Q: What surface does the binder cover? The target is the molybdopterin-dependent catalytic subunit of the DMSO/TMAO reductase YedYZ from Burkholderiales, and the design is a 94-residue minibinder.

Target: MKAATVLAEPTLSLSGHVPHPRQIDMAEIFQLKRRELGPTQVNCFTGRPVFSAQSYVGVRLIDLLDRSGFSSQPRSELKRCVVIAQGADDYQAIFSWNELYNADAGDGVLVVYERDGELLREPVGPLSLLATADRQLGPRHLRGLREIRVRLL

Starting binder: GKKVDLEKISPGSREFIKEALKELKEDIKEKAKENANPEEVRMMRELYRIAKKFYEKGELSDEEIRLLKKYSRELPNPGHRALIYILLWYILRA

Predicted complex (target, then binder):
Amino acid sequence: MKAATVLAEPTLSLSGHVPHPRQIDMAEIFQLKRRELGPTQVNCFTGRPVFSAQSYVGVRLIDLLDRSGFSSQPRSELKRCVVIAQGADDYQAIFSWNELYNADAGDGVLVVYERDGELLREPVGPLSLLATADRQLGPRHLRGLREIRVRLL
Amino acid sequence: GKKVDLEKISPGSREFIKEALKELKEDIKEKAKENANPEEVRMMRELYRIAKKFYEKGELSDEEIRLLKKYSRELPNPGHRALIYILLWYILRA
């Protein structure tokens, strides 16, 4: 699908230390490589249950970042980059370039749009974020994801 | 069934659906020539009918919504799935 000057809403903001800052609309997100996650338990850091789901569908955070050209930048800069995902109520999840691109855990950082066969709705949706390799998913579980910023430290 | 006021669909989404319908029509022609997956072609033709109805009238029956959900899991082409999800996003929020 071609990019239009008028975006299909809603959109996700990609900004900061990236070659091509932009808004990514849901149509583009839905076309990225589909990633599926089976039964998932979301707990607080202490292990206390919050909720569970039977399935999720989404895309990798790194596939979204690469839509801005993030990983094409010099490695000397990338090593100093943090990726800040921001959701509802100013909640943030933070990742390093290294965690995302040079560790097995990075493949499991998902931006999801579907849970249990249904598209996510506000305020949880249209996008949420899960770091599925975390020991407890709660601390980096984001609802209402609308912004990803990259900072060079 | 559900109905969406066509004026409340964003211009970007309307443009996307319009272009996706054109692409889907071509995809059907190409896939049908191959005759390798008749069930996929049948799903693509149904998707075209459903998406065109939504584009023109903003309404879908409960059965059509069920079919969209099914096709979102079964059709392999990402463009076809994106079309489905955009339709569902509007119709299920109506």

A: It covers the target's helical Ala27, Phe30 and Gln31, strand residues Tyr113 and Glu114, and loops bearing Pro10, Arg34 and Glu118 to Arg121, mostly using its fourth helix. All structures and binding effects here are computed, not measured.

Q: Taking the starting binder as the baseline, what does mutating it with E7S+L21I+W89Y do?

A: Predicted binding is about unchanged. Binder positions 7, in a loop, and 21, in helix 1, make no steady contact either way. In helix 4, tyrosine rests against target Pro10 as tryptophan does, so the smaller ring seems adequate.

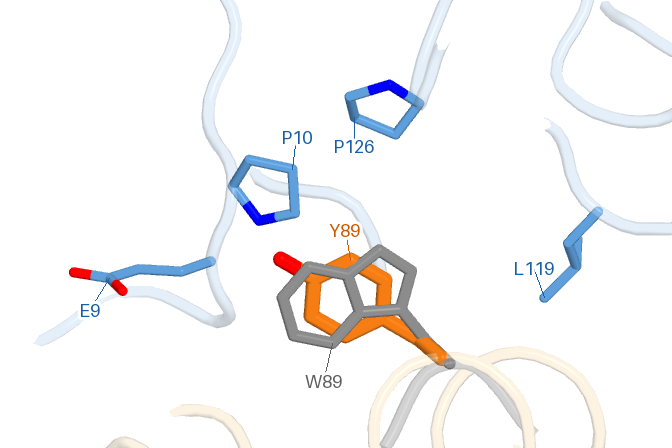
W89Y near target Pro10 and Leu119, with the old side chain gray, the new one orange and target residues blue. Only one of the repeated predictions is pictured each time, with dashes for its possible hydrogen bonds; the discussion ignores those that don't recur across predictions.

Q: What about F16L+A82V?

A: The variant is level by the score. In helix 1, leucine only grazes target Ala27, which phenylalanine packs against. In helix 4, valine keeps alanine's contacts with target Phe30 and Gln31. The baseline stays.

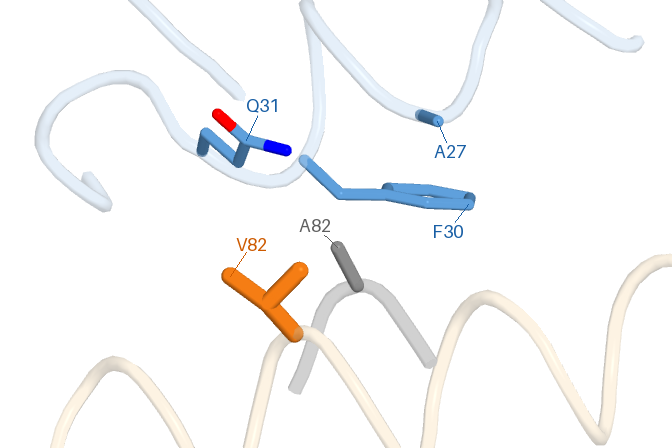
A82V beside target Ala27, Phe30 and Gln31.

Q: And E19Y+R81K+Y85R?

A: It is far less likely to bind, by the model, which cannot place it reliably. In the baseline, helix 4's Tyr85 lies against target Phe30, Tyr113 and Leu119 and hydrogen-bonds to Arg34 and Glu114. Losing that ring is a plausible cause, though the other mutations may contribute.

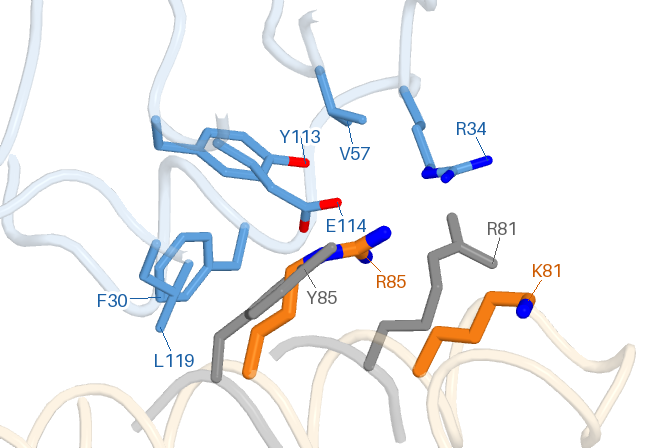
Y85R and R81K near target Phe30, Arg34 and Glu114.

Q: How does K8V+I86T fare?

A: It is predicted to improve binding and becomes the baseline. Loop residue Val8 brushes target Leu7 and Ala8, while the smaller Thr86 in helix 4 eases off Ala27 and Phe30. The binder shifts: its Ser10 now hydrogen-bonds to target Asp25, Phe16 reaches Gln31, and Tyr85 packs against Glu114. This reseating may explain the gain.

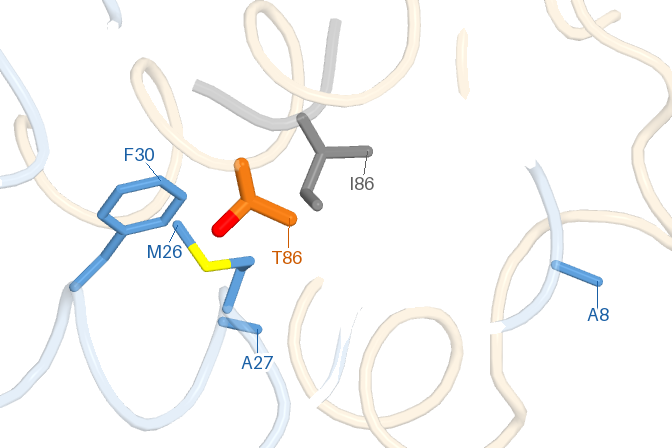
I86T beside target Met26, Ala27 and Phe30.

Q: What happens with K69E+Y85R+L88K?

A: This is expected to be a much weaker binder, with no dependable pose. It removes Tyr85's ring and puts a charge on Leu88's site, which skims target Leu119. It also replaces helix 3's Lys69, a salt-bridge partner of target Glu118, with an acid. Any of these could hurt.

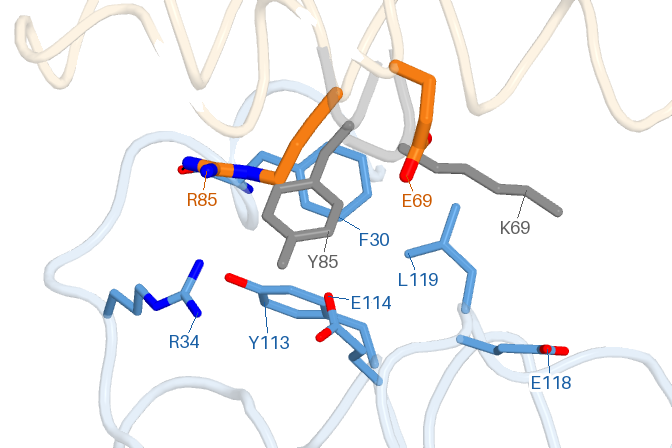
Y85R and K69E near target Phe30, Glu114 and Glu118.

Q: And A82M+L88F+L92I, all in helix 4?

A: The variant is far inferior by the score, and its placement is uncertain. The original leucines only brush target Leu119 and Arg121, but Ala82 sits against Phe30 and Gln31, where methionine may be too long.

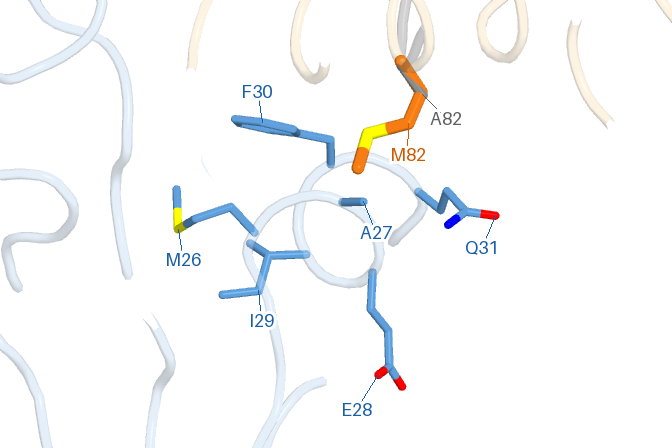
A82M, laid onto the baseline's pose, near target Phe30 and Gln31.

Q: What does A82W+R93Q do?

A: It is predicted to impair binding severely. Trp82 keeps alanine's partners and hydrogen-bonds to target Phe30's backbone, but binder Tyr85 loses its bond to Arg34 and its packing on Glu114. At the end of helix 4, Gln93 gives up arginine's contact with target Pro10. Bulk at 82 may disturb Tyr85, though neither mutation is isolated.

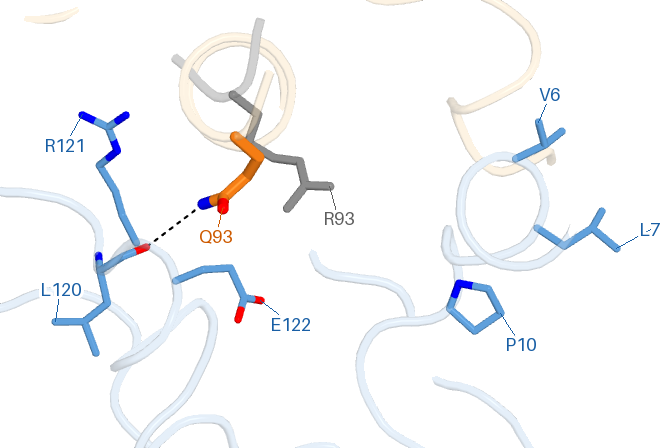
R93Q near target Pro10, Leu120, Arg121 and Glu122.

Q: How about F16L+R81E+L92K?

A: By the model, it is much less likely to bind. Helix 4 gains salt bridges, from Glu81 to target Arg34 and from Lys92 to Glu118. However, Lys92 also nears the like-charged target Arg121, binder Lys69 loses Glu118, and Leu16 trades target Gln31 for Glu28. New charge pairs evidently guarantee nothing.

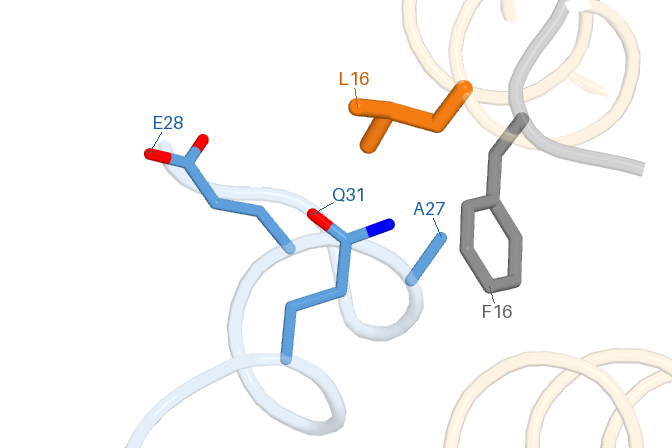
F16L beside target Ala27, Glu28 and Gln31.

Q: And R81I alone?

A: It is expected to be a much stronger binder and becomes the baseline. Arg81 holds a positive charge near target Arg34, whereas isoleucine is neutral and just grazes it. Relief of that repulsion probably helps, even though binder Lys69 loses its bridge to target Glu118 and Trp89 leaves Pro10.

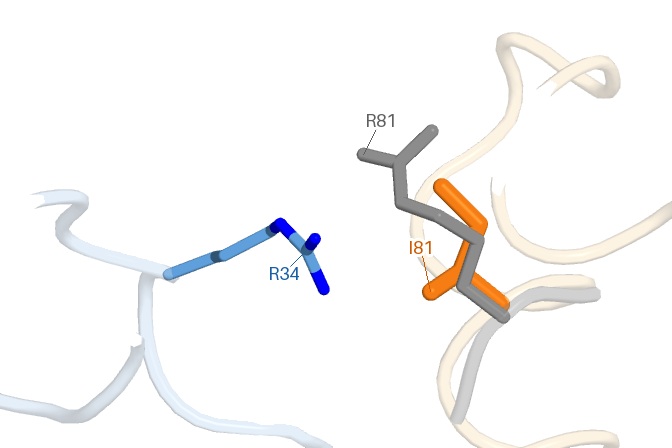
R81I beside target Arg34.

Q: What does the reversal V8K do?

A: Predicted binding holds steady, and Val8 stays. Either side chain only skims the target around Glu9. This hints that I86T mattered more in the earlier pair.

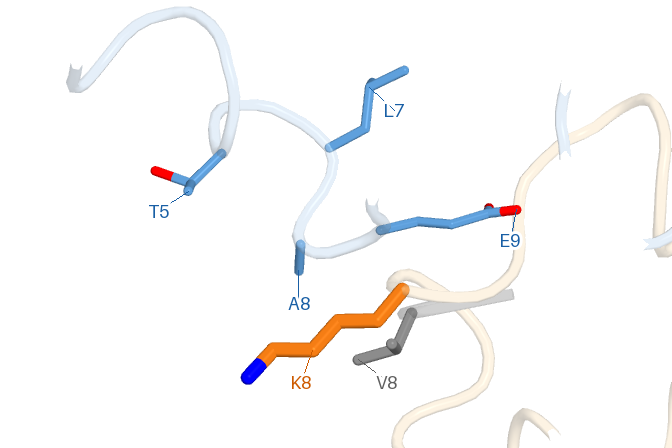
V8K near target Leu7, Ala8 and Glu9.

Q: What about I81R+T86V+W89Y?

A: By the score, it is greatly inferior. Val86 presses on target Ala27 and Phe30, Tyr89 lacks tryptophan's contact with Glu9, and the binder moves, losing Ser10's bond to target Asp25 and Tyr85's packing on Glu114. Restoring Arg81 undoes a large gain, but it makes no steady contact here, so direct repulsion is not an evident explanation.

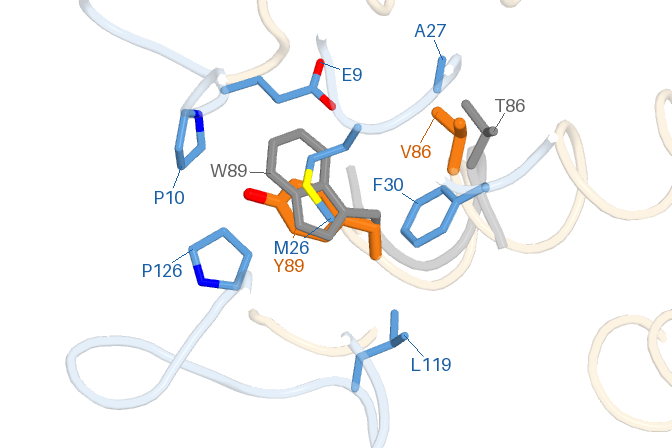
W89Y and T86V near target Met26, Ala27 and Phe30.

Q: And E7S by itself?

A: The variant is about as likely to bind, by the model, so the baseline stands. Glutamate only brushes target Val6, leaving serine little to lose.

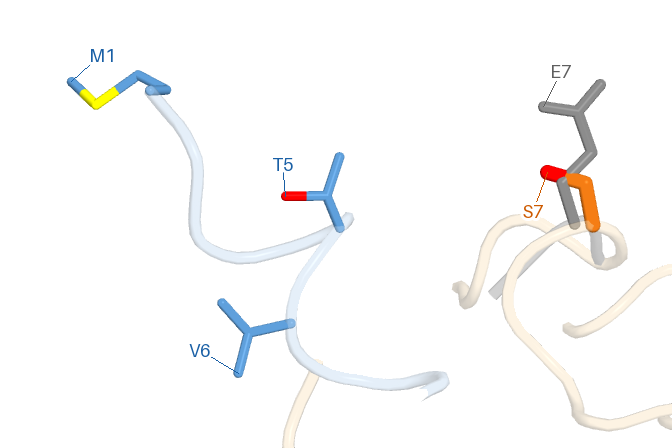
E7S near target Thr5 and Val6.

Q: How does S10T+R45K+W89Y turn out?

A: It is superior by the score and is carried forward. Loop residue Thr10 keeps serine's hydrogen bond to target Asp25 and, with its extra methyl group, also packs against Pro10. Tyr89 retains target Met26, Phe30 and Pro126 while releasing Glu9 and Leu119. Position 45, in helix 2, makes no steady contact, and binder Lys69 regains target Glu118. No single mutation can take the credit.

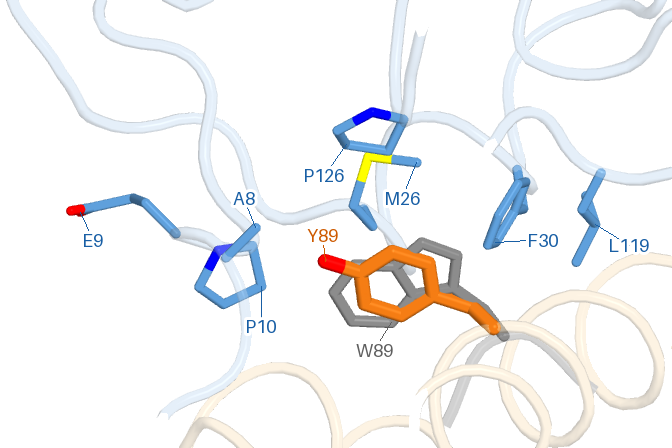
W89Y among target Met26, Phe30, Leu119 and Pro126.

Q: What follows from S13Q+Y85Q?

A: The pair is predicted to impair binding greatly, and no trustworthy pose emerges. In the baseline, helix 1's Ser13 hydrogen-bonds to target Asp25. Glutamine can form such bonds too, but it is longer than serine and cannot supply Tyr85's aromatic face.

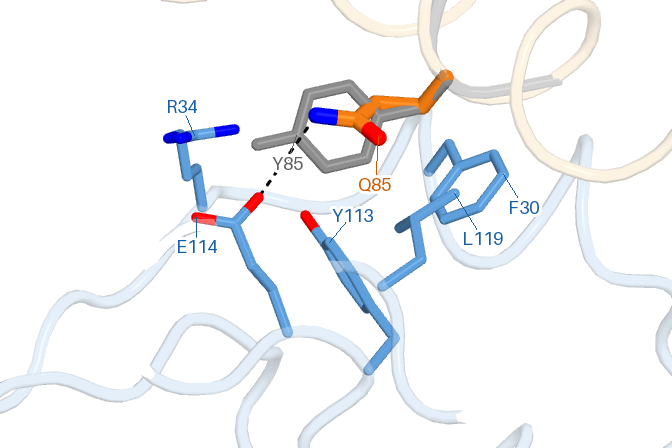
Y85Q near target Phe30, Arg34, Tyr113 and Glu114.

Q: And V8K+T10S+K33R?

A: It is expected to bind about as well, and the baseline stays. Ser10 loses target Pro10 but keeps Asp25, suggesting that the hydroxyl matters more than the methyl. Lys8 grazes target Ala4, and position 33 in helix 1 has no steady partner.

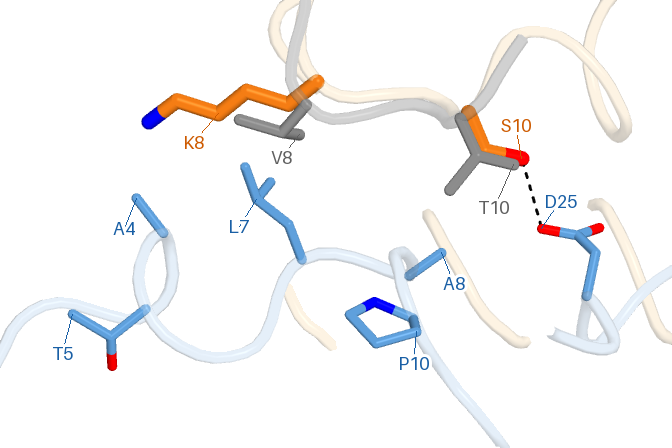
T10S and V8K near target Ala4, Pro10 and Asp25.

Q: What about T10K+Y89M?

A: A far weaker binder is expected. Lys10 forms a salt bridge with target Asp25, but binder Ser13 loses its bond there. Met89 touches target Glu9 instead of Pro126, and binder Tyr85 stops packing against Glu114. Long, flexible side chains may fit worse than the hydroxyl and ring they replace.

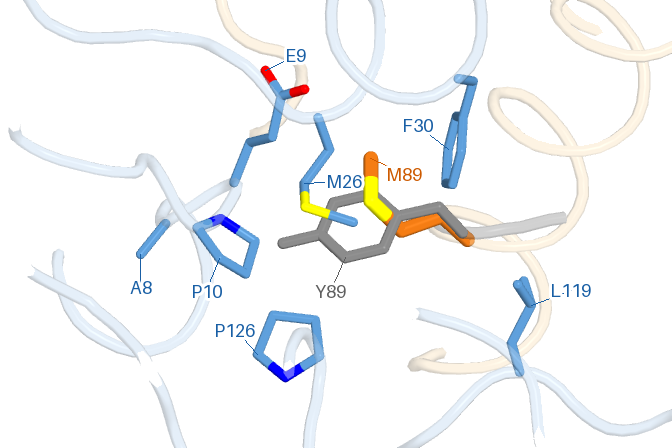
Y89M near target Glu9, Met26, Phe30 and Pro126.

Q: And V8K alone on this baseline?

A: It is essentially tied by the score and is not kept. Lysine skims target Leu7 to Glu9, and binder Arg93 gains a salt bridge to target Glu122 without apparent benefit.

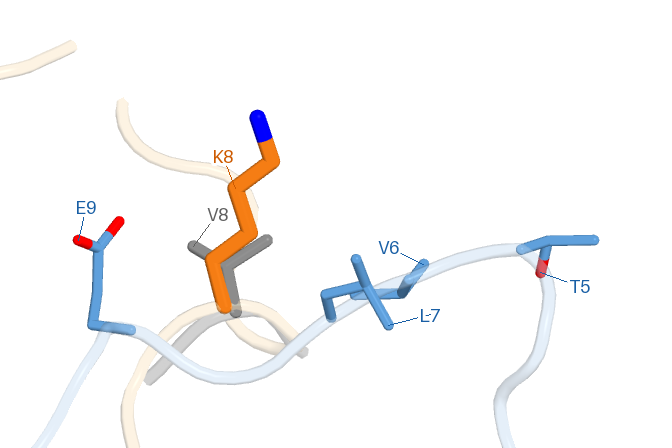
V8K near target Leu7 and Glu9.

Q: Which design comes out best?

A: The one carrying K8V+S10T+R45K+R81I+I86T+W89Y. It has a confidently modelled interface and is expected to be a much stronger binder than the start.

Final binder: GKKVDLEVITPGSREFIKEALKELKEDIKEKAKENANPEEVRMMKELYRIAKKFYEKGELSDEEIRLLKKYSRELPNPGHIALIYTLLYYILRA

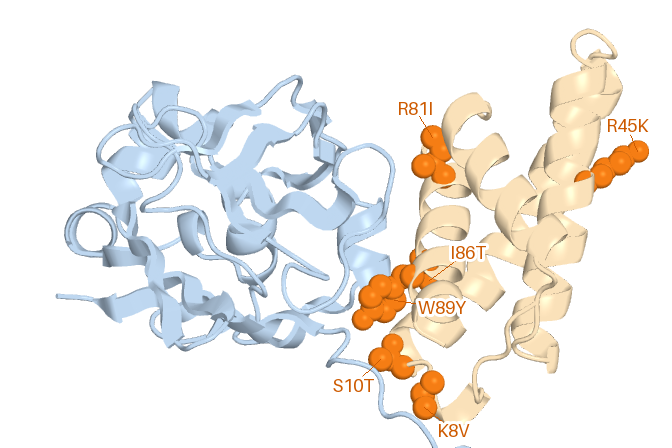
The final complex, with the target pale blue, the binder pale orange and side chains that differ from the start as orange spheres.

Q: So what does this target want from a binder?

A: The predictions favor a helix laid across target Phe30. Binder Tyr85 appears central, its ring packing against Phe30, Tyr113 and Leu119 while it hydrogen-bonds to Arg34 and Glu114. Around it, they favor a small residue at 82, threonine at 86, an aromatic ring at 89 against target Met26 and Pro126, and neutral isoleucine at 81 near target Arg34.

Short hydroxyl side chains at binder positions 10 and 13 suit target Asp25. Binder Phe16 covers target Ala27 and Gln31, and Lys69 pairs with Glu118, though that bridge seems dispensable. Binder positions 7 and 8 tolerate the changes tried.

The predictions argue against arginine at 81 and, less certainly because those mutations come in groups, against replacing Tyr85, putting bulk at 82, or adding salt bridges at the expense of existing contacts.